# Reading a nanobody interface on holo-[acyl-carrier-protein] synthase

## The target surface and the starting binder

The surface covered by this binder is a patchwork: one face of a helix rich in positive charge, the exposed edges of two strands with greasy side chains between them, and a loop crowded with acidic residues. It belongs to a bacterial holo-[acyl-carrier-protein] synthase, the enzyme that attaches the phosphopantetheine arm to acyl carrier protein. The binder is a nanobody, a single antibody domain that reaches its target mainly through three loops, CDR1 to CDR3.

Both the structures and the verdicts on binding below were computed; nothing here was measured.

Target sequence: MNVIAIGADIVKVSRMKPYLERQSLRNKTFTEKELRYALKHQDPLPFLAARFAVKESVLKVLKKGSIKLLNEIEVLKDEDESPFILLRGLCKEIMEEKNIKEWQVSISHERGYAIAFVIGGA

Starting binder sequence: QVQLQESGGGLVQPGGSLRLSCAASGDISSIIAMGWYRQAPGHQRELVAVKYRGSAADYTESVKGRFTISRDNARKMVYLQMNSLKPEDTAVYYCNAYRRGGRSRSTLVDEYWGQGTQVTVSS

Predicted complex (target, then binder):
């Protein structure tokens, strides 16, 4: 893979609380599948924080900062806990314009924080 | 290149049952999730059920206990058993799949949709 750009973000887990409480805010940010996955856990906030960190990191690679794009980036995990992402809409168009054909995503958690690193490449 | 073909839709009375099938063909070795969405007239497409490789299925709240998603990995089929059908279940039902790209080390997936099958629940 030829690296085109990297993105990283750190998210305090407690910042996700408003997303549980406000339907319009969470629907702008998270997809139905992401919400289903997070909400089946006793504490959904760390799972939301991880996805938020990945979304922000992807937007940094795309050089976009609009919160209106966050739900165009869907972040899920496979059975073996390997993350995967799907880009839709404008985010997908920008990814293609930048000739990004591959992504690598890493997520870590520590004491009330989630951090994500992403690599976009070809 | 994944092709999805739904079948099993139709007209049914309230309280009845239908079984939807979705066959996947093409480059299917890297499919990691399959599921069902529905779209009623005047509504946005909504998730019904999804089955990830190796994990329990997820359901939207309105269908829990009535619908069951199952997957036949050998035949690359996904099914939606719909019991106790209600008029509000009337919609076009779409099969959906996520597939990892041909470069297997990438975390990027592609999304594929079938053409949809109509389910109508009316007395």
């Amino acid at each position: 893979m030829n690296v085109i750009a990297i993105g990283a973000d750190i998210v305090k887990v407690s910042r996700m609380k408003p997303y549980l409480e406000r339907q319009s805010l969470r629907n702008k940010t998270f997809t139905e599948k992401e919400l289903r996955y997070a909400l089946k856990h006793q504490d959904p906030l760390p799972f939301l924080a991880a996805r938020f960190a990945v979304k922000e990191s992807v937007l940094k690679v795309l050089k976009k900062g609009s919160i209106k794009l966050l739900n165009e980036i869907e972040v899920l995990k496979d059975e073996d806990e390997s993350p995967f992402i799907l880009l839709r809409g404008l985010c997908k168009e920008i990814m293609e314009e930048k000739n990004i054909k591959e992504w690598q995503v890493s997520i870590s958690h520590e004491r009330g924080y989630a951090i994500a690193f992403v690599i976009g490449g070809a | 290149q994944v092709q999805l073909q739904e079948s099993g839709g139709g007209l049914v009375q309230p309280g009845g049952s239908l079984r939807l099938s979705c066959a996947a063909s093409g480059d299917i070795s890297s499919i990691i999730a399959m599921g069902w969405y529905r779209q009623a007239p005047g509504h946005q497409r909504e998730l019904v059920a999804v089955k990830y490789r190796g994990s329990a299925a997820d359901y939207t709240e309105s269908v829990k206990g009535r619908f069951t998603i199952s997957r036949d990995n050998a035949r690359k089929m996904v099914y939606l058993q719909m019991n106790s059908l209600k008029p509000e279940d009337t919609a076009v039902y779409y099969c959906n799949a996520y597939r990892r790209g041909g470069r297997s080390r990438s975390t990027l997936v592609d999304e594929y949709w079938g053409q949809g099958t109509q389910v109508t629940v009316s007395s």

Residues are numbered straight along each chain, not by an antibody scheme. On the target, the helix contributes E32, K33, R36 and K40, the strands contribute F84 to L86 and K101 to V105, and the acidic loop contains D78, E79 and E81. In the starting model, the binder's CDR2 lay over the acidic loop and the helix. Its long CDR3 ran along both strands, pairing backbone to backbone with the target's I85 and W103. The single CDR1 contact was I32 against the target's F84.

## CDR2 and the middle of CDR3

The first mutant combined R53K, D58E and T107Y. In CDR2, R53 formed a salt bridge with the target's D78, and D58 formed one with K40. In CDR3, T107 packed against P83, Q104 and V105, and its side chain hydrogen-bonded to the backbone of W103. With the best design so far as the baseline, here the starting binder, R53K/D58E/T107Y was predicted to lower affinity for the target, and it was set aside. K53 packed on E79 without the salt bridge to D78, while E58 kept its bridge to K40. Y107 added F84 to its packing but lost the side-chain hydrogen bond to W103. Those two lost polar contacts may have contributed, though the trio cannot be untangled.

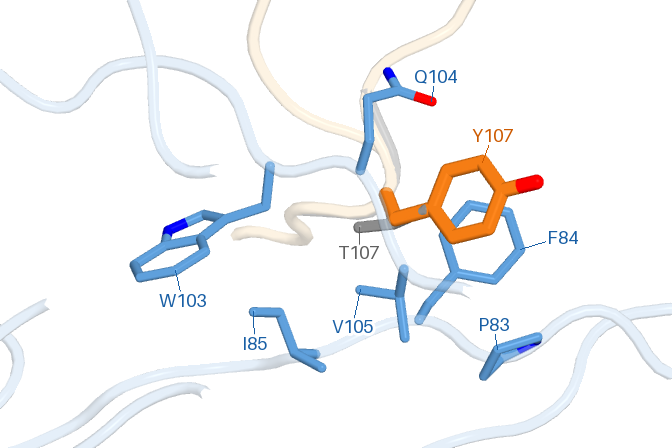
Close-up of T107Y, with the old side chain in gray, the new one in orange and the target's P83, F84, I85, W103, Q104 and V105 in blue. These views use one predicted model apiece and draw its polar contacts as dashes; some don't hold up in repeat predictions, and the text doesn't count them.

The next mutant carried one substitution, Y98D. Y98, in the middle of CDR3, packed against the target's K33, E74, L76, F84 and L86, and hydrogen-bonded to K33, E74 and R88. When Y98D was introduced into the best design so far, predicted binding to the target declined sharply, and Y98 stayed. D98 gained a salt bridge with K33 but otherwise packed only on L76. One new charge pair probably could not repay the loss of a large aromatic side chain that had served greasy and polar neighbors together.

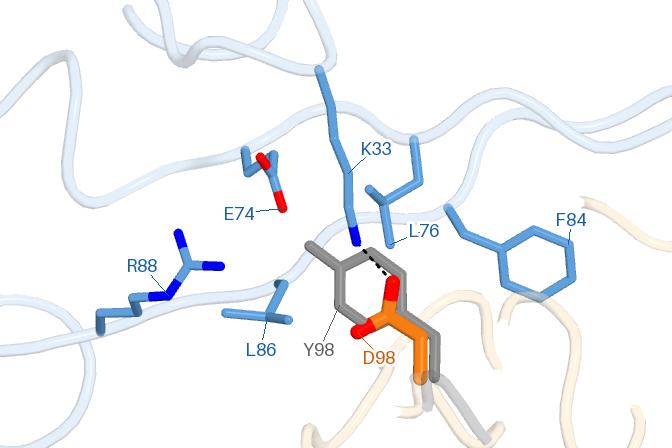
Close-up of Y98D with the target's K33, E74, L76, F84, L86 and R88.

## The tip of CDR2 and L108

Another mutant joined G54A, L108E and D110S. G54, at the tip of CDR2, only grazed the target's E79, and D110 had an equally light touch on L86. L108, in CDR3, packed against M95 and W103. In silico, G54A/L108E/D110S was expected to lower affinity for the target, so none of it was kept. The CDR2 tip actually gained several contacts with D78, but E108 no longer packed on M95, and the neighboring S106 lost its hydrogen bond to the backbone of W103. Placing a charged side chain among greasy ones is a likely cost, although L108E was not tested alone.

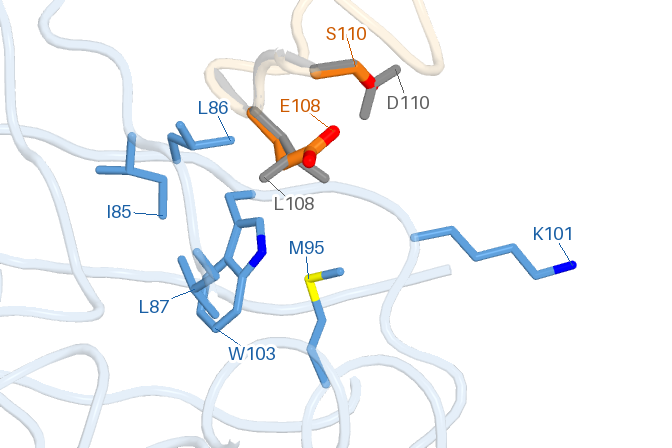
Close-up of L108E and D110S with the target's I85, L86, L87, M95, K101 and W103.

R53Y, G54T and L108I came next, touching the D78 salt bridge, the light contact with E79 and the packing on M95 and W103. Were the binder to acquire R53Y/G54T/L108I, its complex with the target was predicted to be less stable, and the best design so far was unchanged. I108 packed well, even adding I85, and T54 hydrogen-bonded to D78. Y53, however, hardly met D78, and N96 lost its hydrogen bond to K33. Giving up a positive charge beside an acidic loop may have hurt, but the combination hides each substitution's share.

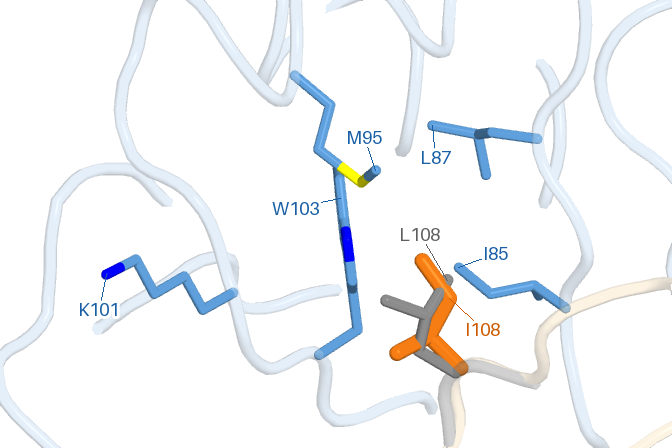
Close-up of L108I with the target's I85, L87, M95, K101 and W103.

## The E102 side of CDR3

R103S was tried alone. R103, in CDR3, packed on the target's E102 and formed a salt bridge with it. Introduced into this binder, R103S was predicted to be a neutral change for binding, and the starting residue was retained. S103 replaced the salt bridge with a hydrogen bond to E102. That polar contact may have been enough, which would suggest that the original charge pair contributed little.

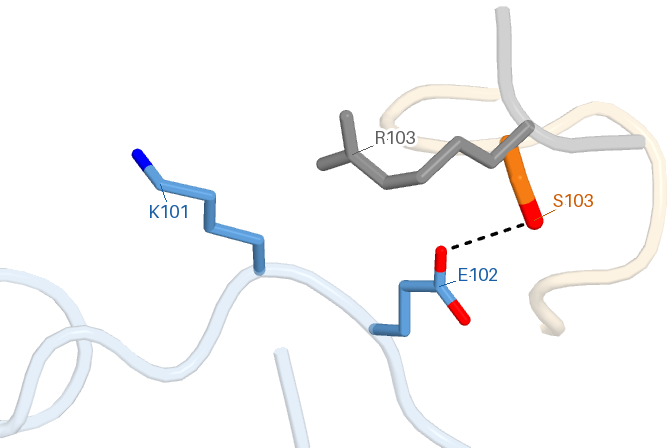
Close-up of R103S with the target's K101 and E102.

A four-part mutant followed: R53V, G54D, R103H and E111D. The first two lay over the acidic loop and the third faced E102. E111, near the end of CDR3, packed on the target's L86 and formed a salt bridge with R88. Against the best design so far, R53V/G54D/R103H/E111D was predicted to lower affinity for the target by a wide margin, and it was rejected. H103 and D111 still engaged their partners, but V53 had no lasting contact, and D54 packed on E79, a residue of like charge. Removing a positive charge and adding a negative one beside an acidic loop is a plausible reason for much of the loss.

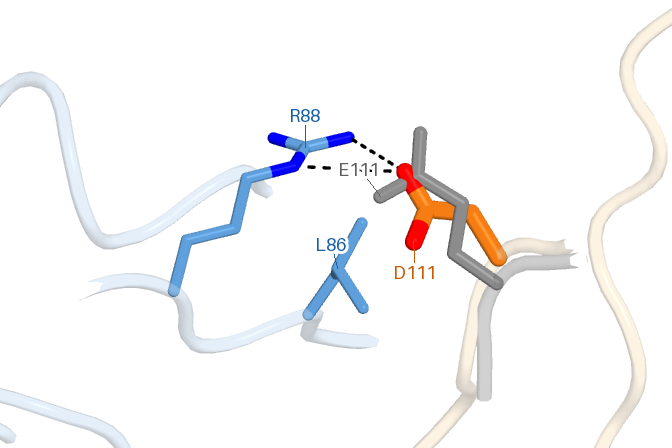
Close-up of E111D with the target's L86 and R88.

The next substitution, S106N, stood alone. S106, in CDR3, packed on the target's E102, and its side chain hydrogen-bonded to the backbone of W103. When S106N was introduced into the best design so far, predicted binding to the target improved, and N106 was carried forward. N106 made the same kinds of contact as the serine. The visible gains were in CDR2, where Y52 packed on D78 and the backbones of R53 and G54 hydrogen-bonded to it. Asparagine's larger polar side chain may suit this spot better, but the contacts do not show how it would affect CDR2.

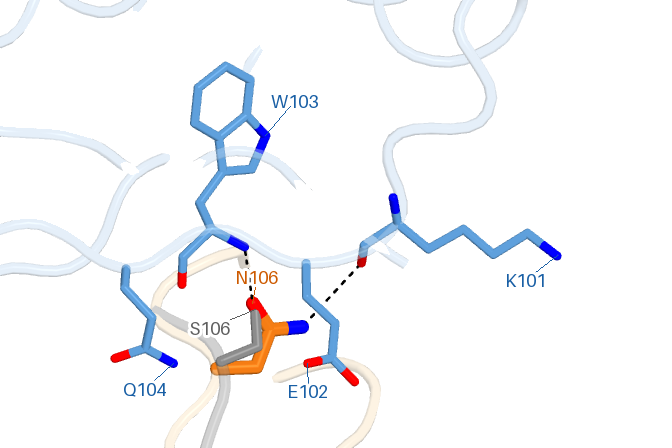
Close-up of S106N with the target's K101, E102, W103 and Q104.

With N106 in place, D58E, N96Q, Y98M and N106K were introduced together. D58 paired with the target's K40, N96 hydrogen-bonded to K33, Y98 held its broad set of partners, and N106 held E102 and the backbone of W103. In silico, D58E/N96Q/Y98M/N106K was expected to lower affinity for the target greatly, and all four were dropped. E58 and Q96 kept their main polar contacts. M98 packed only on L76 and F84, with no hydrogen bonds, and K106 lost its bond to W103. Methionine is greasy but cannot replace tyrosine's polar contacts, a likely part of the decline.

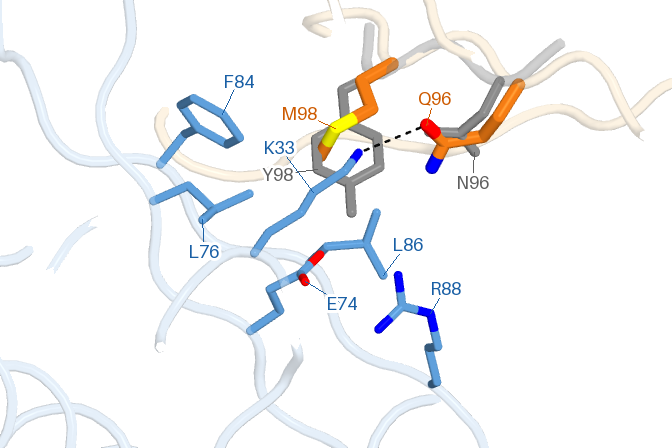
Close-up of Y98M and N96Q with the target's K33, E74, L76, F84, L86 and R88.

## The strand-facing end of CDR3

S55N, L108M and V109F changed one CDR2 residue and two in CDR3. S55 hydrogen-bonded to the target's D78, L108 packed on I85, M95 and W103, and V109 packed on F84 and L86 while its backbone paired with I85. With S55N/L108M/V109F, the complex was predicted to be far less stable, and the best design so far stood. The model settled on no reliable placement for this mutant, so there are no new contacts to interpret. The much larger phenylalanine may have crowded the space held by V109, but that remains a guess.

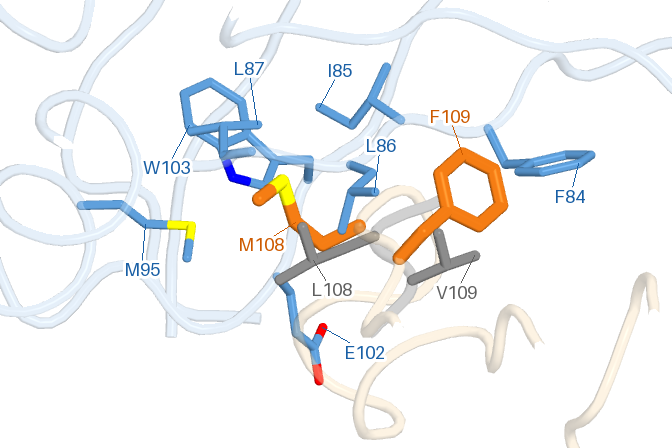
Close-up of L108M and V109F, laid onto the earlier design's pose, with the target's F84, I85, L86, L87, M95, E102 and W103.

Next came G102Y, R103V and L108I. G102 had no steady contact with the target, R103 paired with E102, and L108 packed as before. Introduced into this binder, G102Y/R103V/L108I was predicted to be a severe setback for binding, and it was discarded. Y102 found no steady partner, V103 scarcely met E102, and I108 kept all of leucine's contacts. The binder's R100 gained a salt bridge with D78, while CDR2 lost several contacts there. These changes do not single out a cause.

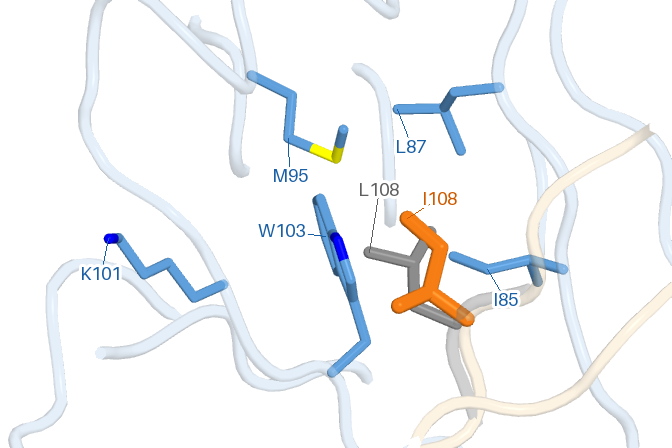
Close-up of L108I with the target's I85, L87, M95, K101 and W103.

I32L, V109T and E111L were then combined. I32 packed on the target's F84, V109 on F84 and L86, and E111 on L86 with a salt bridge to R88. Measured against the best design so far, I32L/V109T/E111L was predicted to lower affinity for the target drastically, and nothing was carried over. Again no dependable placement emerged. Leucine at 111 cannot form a salt bridge with R88, which may have mattered, but the three substitutions were not separated.

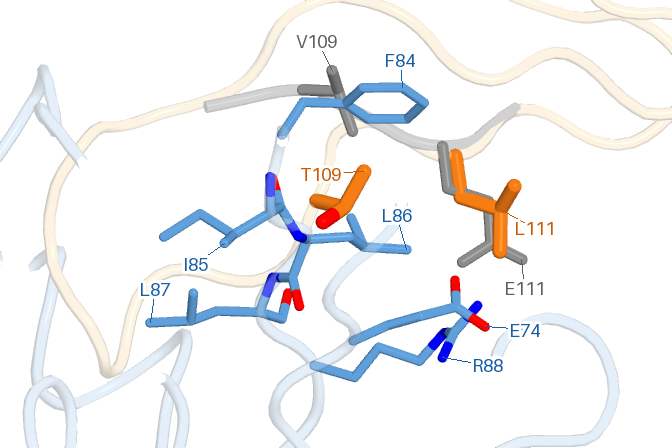
Close-up of V109T and E111L, laid onto the earlier design's pose, with the target's E74, F84, I85, L86, L87 and R88.

Another mutant paired I32L with N106G, L108D and E111G. These positions met F84, E102 and the W103 backbone, the greasy group of I85, M95 and W103, and L86 with R88. When I32L/N106G/L108D/E111G was introduced into the best design so far, predicted binding to the target collapsed, and the design was left as it was. The model offered no trustworthy pose. A charge at 108 and the loss of two useful side chains are reasonable suspects, with no way to rank them.

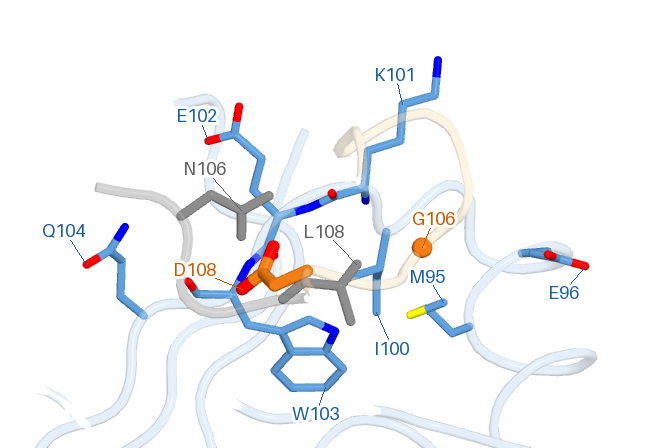
Close-up of L108D and N106G, laid onto the earlier design's pose, with the target's M95, E96, I100, K101, E102, W103 and Q104.

I32L appeared once more, now with G101V, T107M and V109A. G101 had no steady contact. T107 packed on V105 and bonded to the backbone of W103 through its side chain, and V109 packed on F84 and L86. In silico, I32L/G101V/T107M/V109A was expected to raise affinity for the target, and all four joined N106 in the best design so far. L32 still packed on F84. M107 lost the side-chain hydrogen bond but packed on both Q104 and V105, and A109 released L86. The backbone pairing with I85 and W103 survived. Methionine's longer, nonpolar side chain may have helped, yet some CDR2 contacts disappeared, and the gain belongs only to the group.

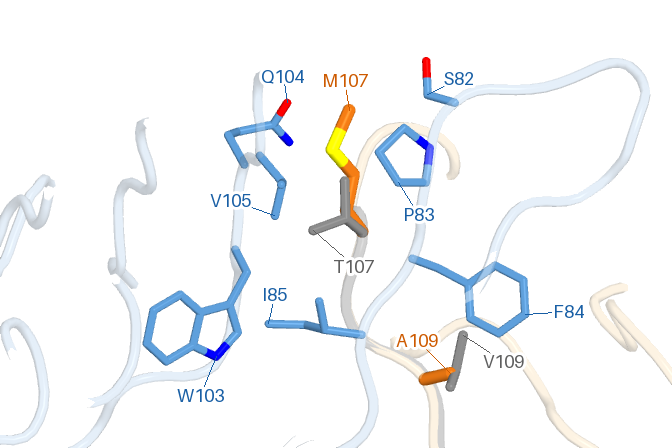
Close-up of T107M and V109A with the target's S82, P83, F84, I85, W103, Q104 and V105.

## From the acidic loop to R88

R53H, N96Q, R105D and L108I were tested on this updated design. R53 now formed salt bridges with the target's D78 and E81, N96 hydrogen-bonded to K33, the backbone of R105 bonded to Q104, and L108 packed on M95 and W103. Should the binder acquire R53H/N96Q/R105D/L108I, the complex was predicted to be less stable, and the four were abandoned. Q96, D105 and I108 preserved their main contacts, but H53 merely brushed E79. The loss of arginine's salt bridges is the clearest change, though not a proven cause.

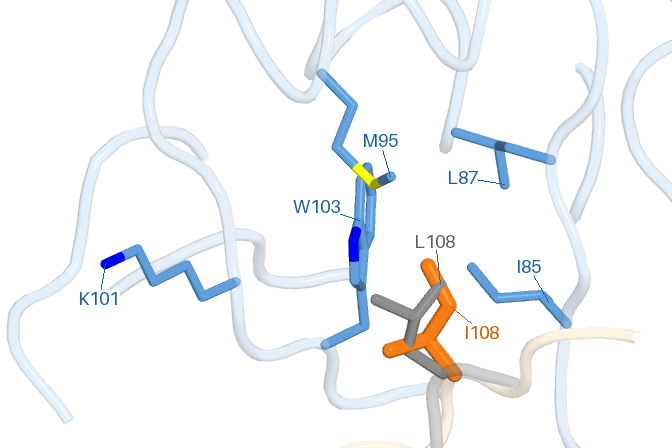
Close-up of L108I with the target's I85, L87, M95, K101 and W103.

E111D was now examined by itself. E111 packed on the target's L86 and formed a salt bridge with R88. Introduced into this binder, E111D was predicted to be a setback for binding, so glutamate remained. D111 made the same kinds of contact. Aspartate has the same charge but a shorter side chain, so it may hold these partners less well.

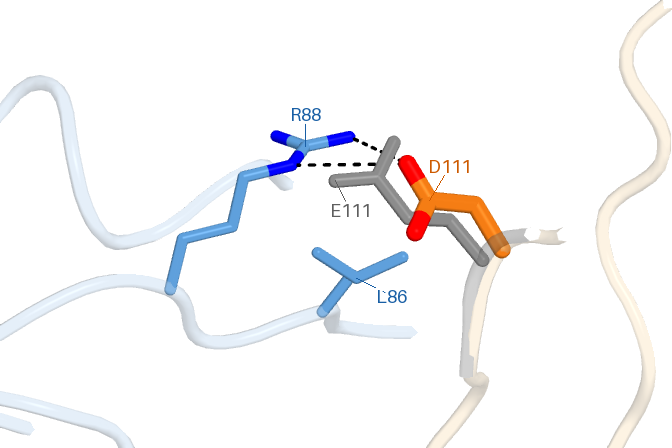
Close-up of E111D with the target's L86 and R88.

A56G, A57K and D110E formed the next mutant. A56, in CDR2, packed on the target's E79, A57 had no steady contact, and D110 lightly met L86. Relative to the best design so far, A56G/A57K/D110E was predicted to raise affinity for the target, and all three were carried forward. The backbones of G56 and G54 hydrogen-bonded to D78, and Y52 regained its packing on L76 and F84. K57 and E110 made only slight contacts. The smaller glycine may let the loop sit closer to D78, but the three were never separated.

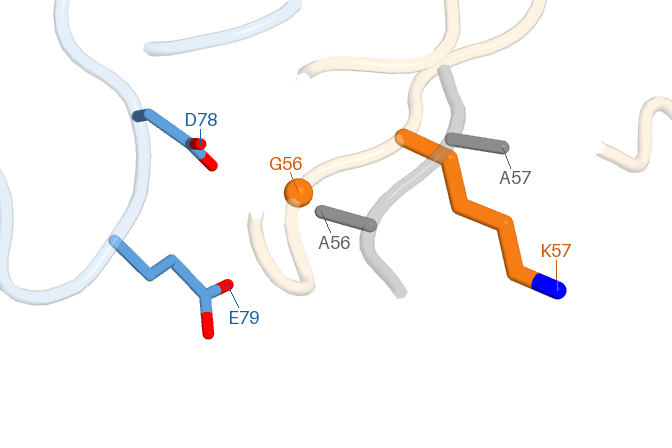
Close-up of A56G and A57K with the target's D78 and E79.

The last mutant was Y52W. Y52, in CDR2, packed on the target's L76, D78 and F84. When Y52W was introduced into the best design so far, predicted binding to the target declined, and tyrosine was kept. W52 packed on the same three residues, but the binder's E61 lost a salt bridge with R36, and Y98 no longer packed on E74. The bulkier tryptophan may have disturbed its surroundings.

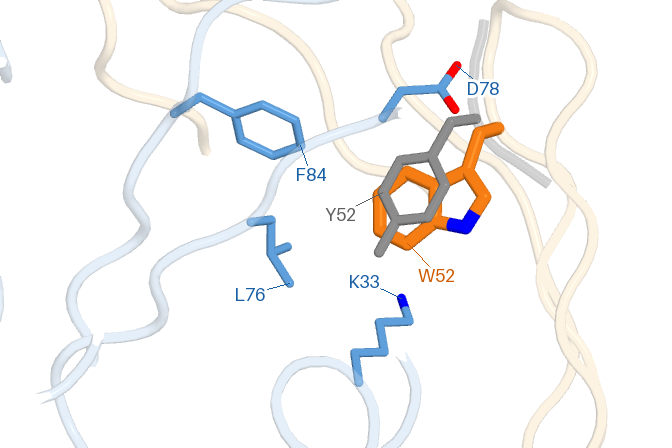
Close-up of Y52W with the target's K33, L76, D78 and F84.

The overall best was therefore the design carrying I32L, A56G, A57K, G101V, S106N, T107M, V109A and D110E, predicted to bind far better than the starting binder.

Final binder sequence: QVQLQESGGGLVQPGGSLRLSCAASGDISSILAMGWYRQAPGHQRELVAVKYRGSGKDYTESVKGRFTISRDNARKMVYLQMNSLKPEDTAVYYCNAYRRVGRSRNMLAEEYWGQGTQVTVSS

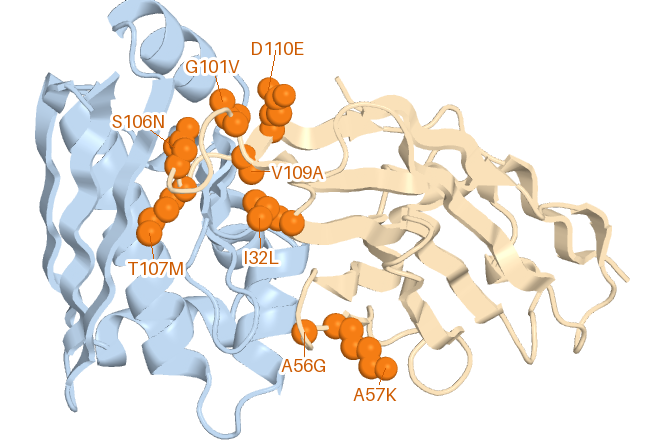
The whole final complex, with the target in pale blue, the binder in pale orange and the side chains that differ from the start shown as orange spheres.

## What this target wants from a binder

The predictions favor a tyrosine at 98, where one side chain can meet K33, E74 and R88 as well as the greasy L76, F84 and L86. Aspartate alone was costly there, and methionine appeared only in a failing group. Tyrosine also looks preferable to tryptophan at 52.

Along the strands, the predictions favor keeping CDR3's backbone pairing with I85 and W103. Position 108 seems to call for a greasy side chain: both groups with an acid there did worse. Isoleucine kept the packing, yet every group containing it also fell short, so leucine is the safer choice. At 109, alanine belonged to a successful group, while phenylalanine and threonine belonged to groups with no settled pose. Methionine at 107 also has only group support.

For polar contacts, asparagine at 106 beat serine directly, and glutamate at 111 beat aspartate directly, facing R88. The charge at 103 seems dispensable, since serine did about as well as arginine.

Over the acidic loop, arginine at 53 is the cautious choice: every group that replaced it did worse, though it was never tested alone. Extra negative charge near D78 and E79 is best avoided, and glycines at 54 and 56 fit the most favorable model. Aspartate at 58 pairs with K40; glutamate kept that bridge, but only in groups that did worse.

The broader lesson is to match charge at the rim, keep the strand contacts greasy, and treat the verdict on any group of substitutions as a verdict on the group alone.